Mutating a nanobody against an FCP1 homology domain

The target is an FCP1 homology domain-containing protein from Bacteroidota, possibly a single domain of it: MLIFLDIDGVLVPAKSWQRPEILKDGFPAFSPGAVKALNQILKGDVRVVLTTSHKAHHSIVEWKNIFKERGLDITSLLTLPDNIANLNRKDEIVNWKKTNDVSEKILIIDDDKSLHELPAFLKDKWLETSSHIGLTNSHLHKMESILELQSDLTQ

The starting nanobody is: QVQLVESGGGLVQAGGSLRLSCAASGSSFSTAAMGWYRQAPGKQRELVATIDSKLNTLYADSVKGRFTISRDNAKNTVYLQMNSLKPEDTAVYYCRHSDWGDGRFNIYWGQGTQVTVSS

The site consists mostly of target loops, including V12, the stretch from R19 to P28, and a histidine cluster (H54, H57, H58) at the start of a helix. The binder's CDR3 spans these features, while CDR2 and parts of the framework meet the edges. Residues are numbered sequentially along each chain, not by an antibody scheme. All structures here are computed, and every effect on binding comes from a calculated interface score, not an experiment.

Problem. How does the starting design respond to L55D in CDR2 together with I107E in CDR3?

Solution. Predicted binding is stronger, and this candidate becomes the current lead. I107 packs against target F27, H54 and H57. Glutamate lies against all three histidines and hydrogen bonds to H54 and H58, as suits a carboxylate among imidazole rings. Binder T50, R96 and S98 each lose a hydrogen bond. Position 55 has no lasting contact either way, so I107E is the likelier cause, though it is not tested alone.

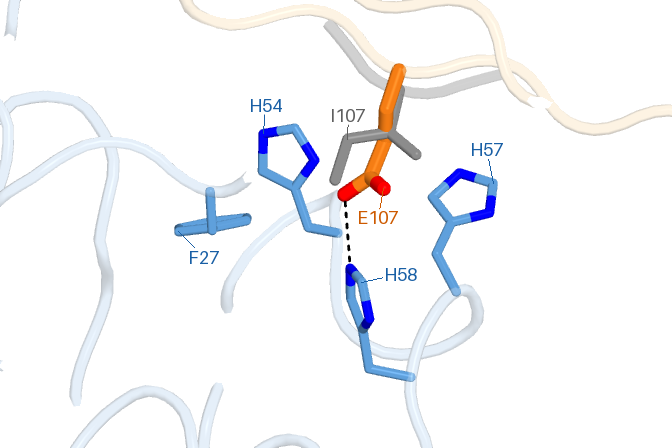
I107E beside target F27, H54, H57 and H58, with the old side chain gray, the new one orange and target residues blue. Here and below, any dashes link polar atoms that lie close in one sampled model; a bond that most other predictions lack is treated as absent in the text.

Problem. What follows from W100L and F105K, both in CDR3?

Solution. Predicted affinity falls sharply. In the current lead, W100 rests on target V12, R19 and P20, and F105 on target I22, F27, P28 and H54. The candidate has no reliable pose. Shrinking one ring and swapping the other for a charge probably strips away nonpolar packing, but the two effects cannot be separated.

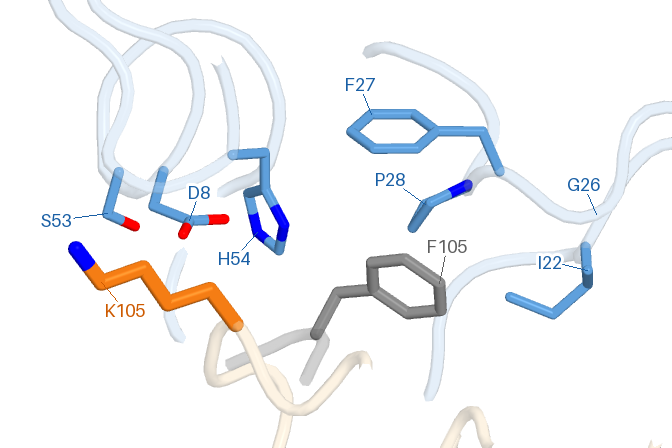
F105K laid onto the earlier design's pose, with target D8, I22, G26, F27, P28, S53 and H54.

Problem. What does N56D do in CDR2?

Solution. Computed binding goes up, and the current lead now includes D56. Neither side chain touches the target consistently, and binder L58 loses its packing against target K24, so the contacts do not explain the gain.

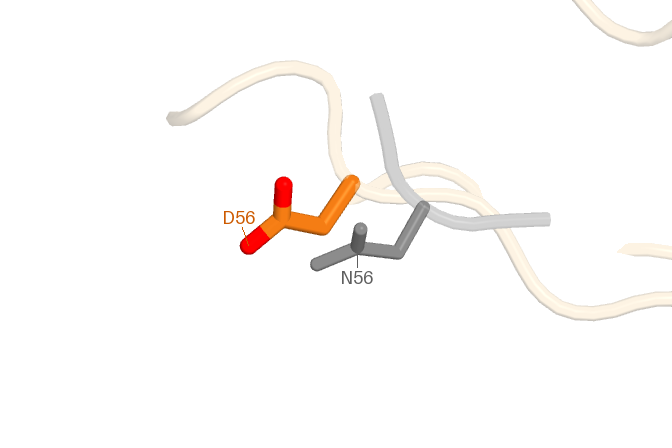
N56D, with no target residue close enough to draw.

Problem. How does R96T, at the base of CDR3, fare?

Solution. It underperforms in silico and is dropped. Arginine lies against target G26 and hydrogen bonds to its backbone. Threonine keeps neither contact, presumably being too short. A new bond from binder Y37 to the backbone of target D25 does not make up the difference.

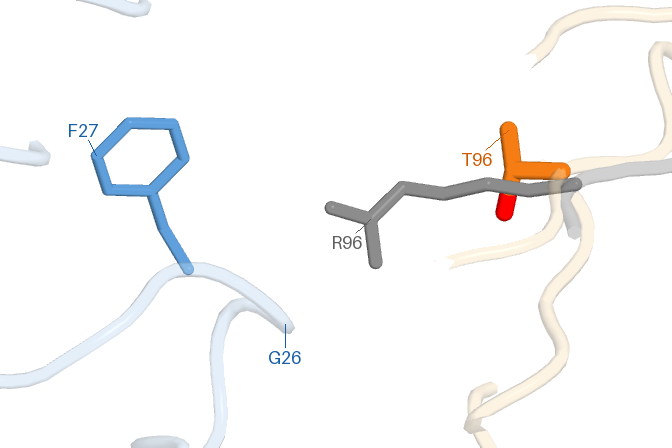
R96T near target G26 and F27.

Problem. What happens with the adjacent CDR3 mutations R104P and F105W?

Solution. The candidate is far inferior by the score, and cannot be placed with confidence. R104 only grazes target D8, whereas F105 is well packed and bonds through its backbone to target H54. Proline could distort that stretch of backbone, or tryptophan could be too bulky.

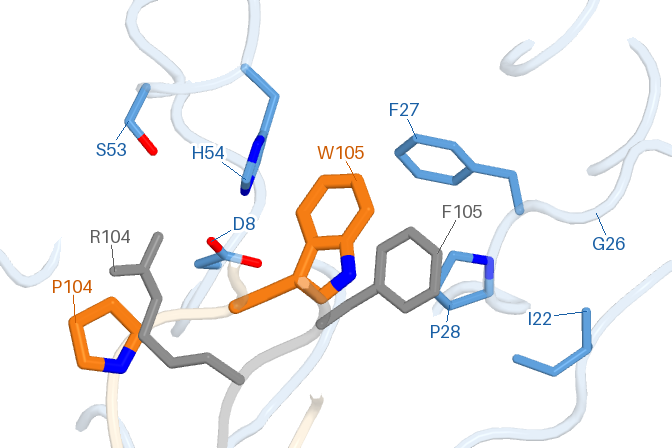
R104P and F105W with target D8, I22, G26, F27, P28, S53 and H54.

Problem. What is the effect of W100Q alone?

Solution. Computed binding goes down steeply. Where tryptophan covers target V12, R19 and P20, glutamine retains only P20, and a new salt bridge from binder R104 to target D111 fails to compensate. This single mutation suggests that the broad indole ring matters, since a slim, polar amide covers much less surface.

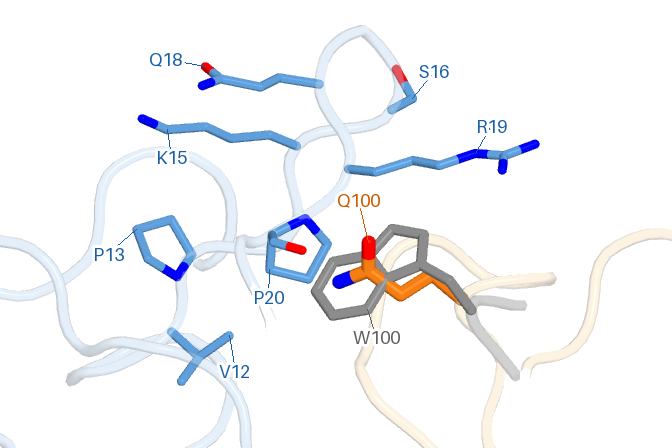
W100Q among target V12, P13, K15, S16, Q18, R19 and P20.

Problem. How do R96L and G103A, both in CDR3, compare with the current lead?

Solution. Predicted binding is much weaker, with no dependable pose. Leucine cannot supply arginine's hydrogen bond to target G26. G103 skims target P13 through S16, where even a methyl group might crowd the loop. Either mutation could be responsible.

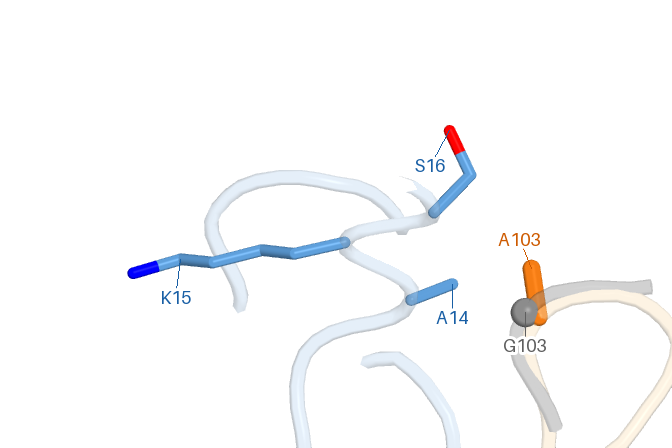
G103A beside target A14, K15 and S16.

Problem. What comes of pairing R96Y with F105E?

Solution. Predicted affinity falls a long way, and the pose becomes uncertain. Tyrosine replaces the arginine that bonds to target G26, while glutamate puts a charge where phenylalanine meets target I22, F27 and P28. Burying a carboxylate there should be costly, but this pair alone cannot assign the loss.

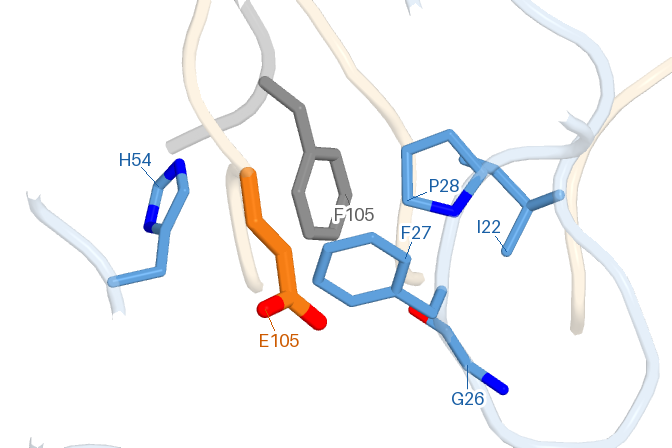
F105E with target I22, G26, F27, P28 and H54.

Problem. What if F105G is the only mutation?

Solution. The candidate underperforms badly in silico and yields no trustworthy pose. Glycine removes the ring that packs against target I22, F27, P28 and H54, and may also loosen CDR3. F105 therefore appears to be an anchor in its own right.

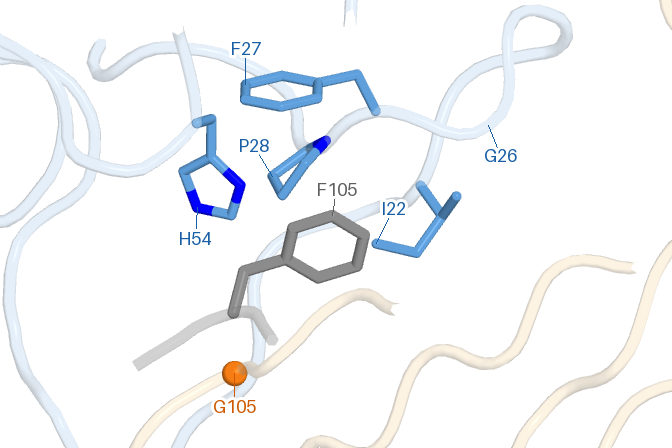
F105G laid onto the earlier design's pose, with target I22, G26, F27, P28 and H54.

Problem. Where do G103P and E107D take the current lead?

Solution. Computed binding drops heavily, leaving no confident placement. Aspartate keeps the charge of E107 but is one carbon shorter, so it may not reach target H54 and H58. Proline also restricts a backbone that glycine leaves flexible, and neither explanation is isolated.

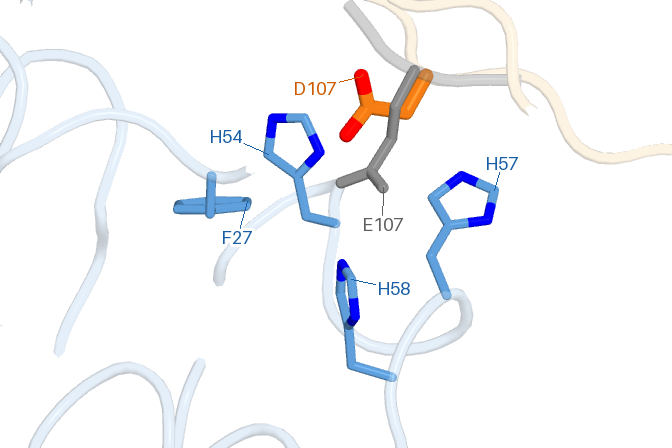
E107D laid onto the earlier design's pose, with target F27, H54, H57 and H58.

Problem. What results from L58V in CDR2 with F105Y in CDR3?

Solution. By the score, this candidate is far inferior. Yet tyrosine keeps phenylalanine's contacts and adds a hydrogen bond to the backbone of target G26. Valine loses only a faint touch on target K24. Binder R45 gains a bond to target H58, while binder E107 stops packing against that histidine. These small shifts do not account for so large a loss.

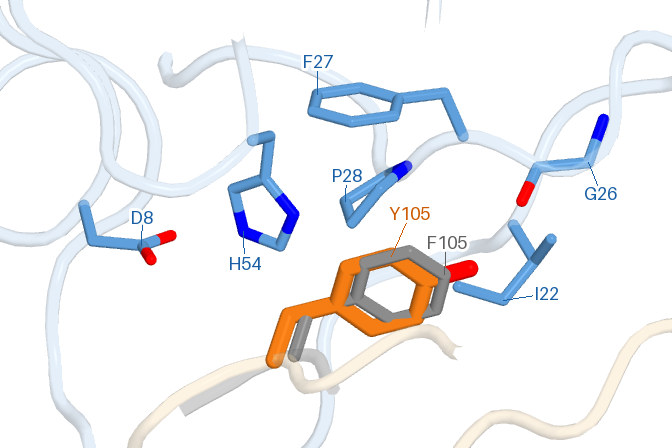
F105Y with target D8, I22, G26, F27, P28 and H54.

Problem. How does R96L fare when its partner is G103R?

Solution. Predicted binding is far weaker, and no pose is convincing. Leucine again lacks a donor for target G26, and arginine adds bulk and positive charge near target K15. Both candidates with R96L also change G103, so the contribution of each stays unresolved.

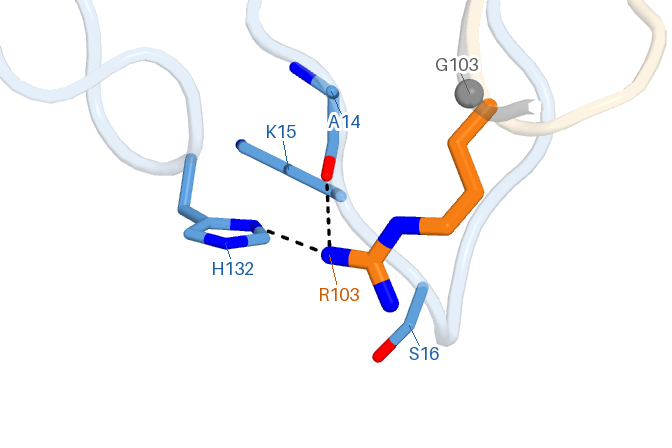
G103R near target A14, K15, S16 and H132.

Problem. What do W100I and N106H do in CDR3?

Solution. Predicted affinity falls greatly, and the complex cannot be modelled reliably. N106 only brushes target H54, whereas W100 covers target V12, R19 and P20. Given the W100Q result, losing the indole is the likelier cause, although histidine may contribute.

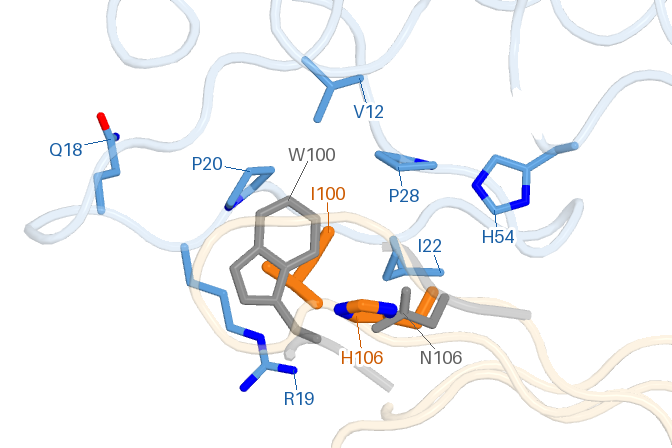
W100I and N106H with target V12, Q18, R19, P20, I22, P28 and H54.

Problem. What does R96H do by itself?

Solution. Computed binding goes down markedly. Histidine makes only glancing contact with target G26 and loses arginine's hydrogen bond, though binder L58 regains its packing on target K24. Like threonine, histidine can donate a hydrogen bond but seems to lack the reach.

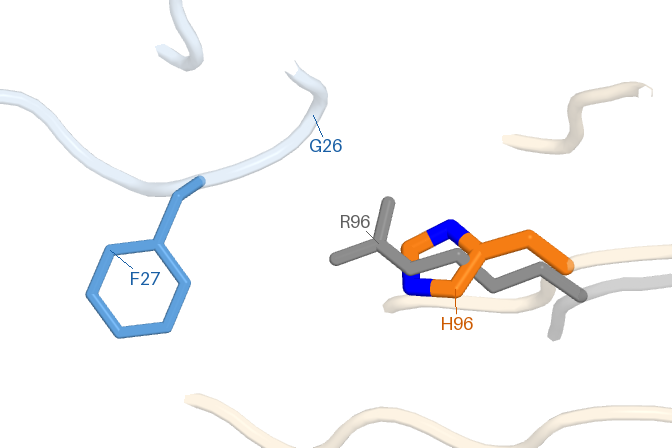
R96H near target G26 and F27.

Problem. What follows from S28T in CDR1 together with R96Y?

Solution. This candidate outperforms the current lead in silico and replaces it. Tyrosine preserves both the packing on target G26 and the bond to its backbone, while position 28 has no steady contact before or after. The pose shifts: binder L47 bonds through its backbone to target E62, and binder T50 and D52 engage target K24. Contacts lost are binder Q44 with target V61, binder R45's salt bridge with target E62, and binder E107's packing on target H54. R96Y is the more plausible source of the gain, though S28T cannot be excluded. In hindsight, F105E probably caused the earlier loss with R96Y.

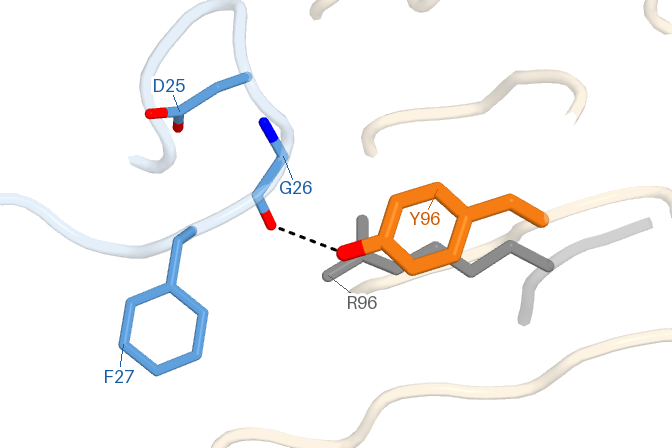
R96Y beside target D25, G26 and F27.

The best design overall carries S28T, L55D, N56D, R96Y and I107E, and its predicted binding is far stronger than that of the start: QVQLVESGGGLVQAGGSLRLSCAASGSTFSTAAMGWYRQAPGKQRELVATIDSKDDTLYADSVKGRFTISRDNAKNTVYLQMNSLKPEDTAVYYCYHSDWGDGRFNEYWGQGTQVTVSS

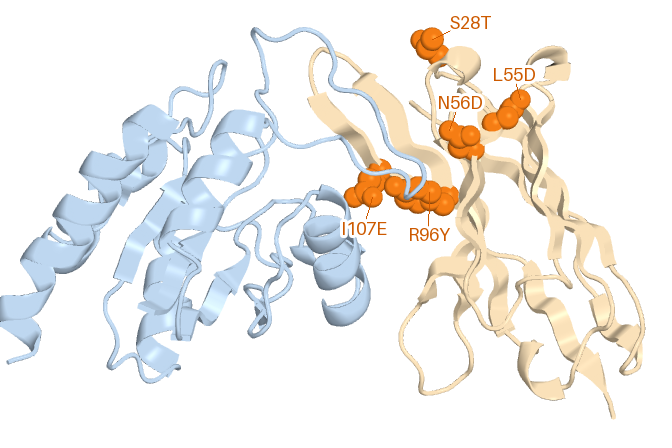
The final complex, target pale blue and binder pale orange, with side chains that differ from the start as orange spheres.

Against this target, the predictions favor two aromatic anchors in CDR3: tryptophan at 100, over target V12, R19 and P20, and phenylalanine at 105, against target I22, F27, P28 and H54. At binder position 96 they favor a long hydrogen-bond donor, tyrosine or arginine, that reaches the backbone of target G26. At 107 they favor glutamate facing the target's histidines. Aspartate at 56 in CDR2 also helps, for no evident reason.

The predictions argue against shrinking either anchor or putting a short side chain at 96. Even tyrosine or tryptophan at 105 appears only in much poorer candidates, as do all replacements of G103, although each of these comes with a second mutation that could be the cause.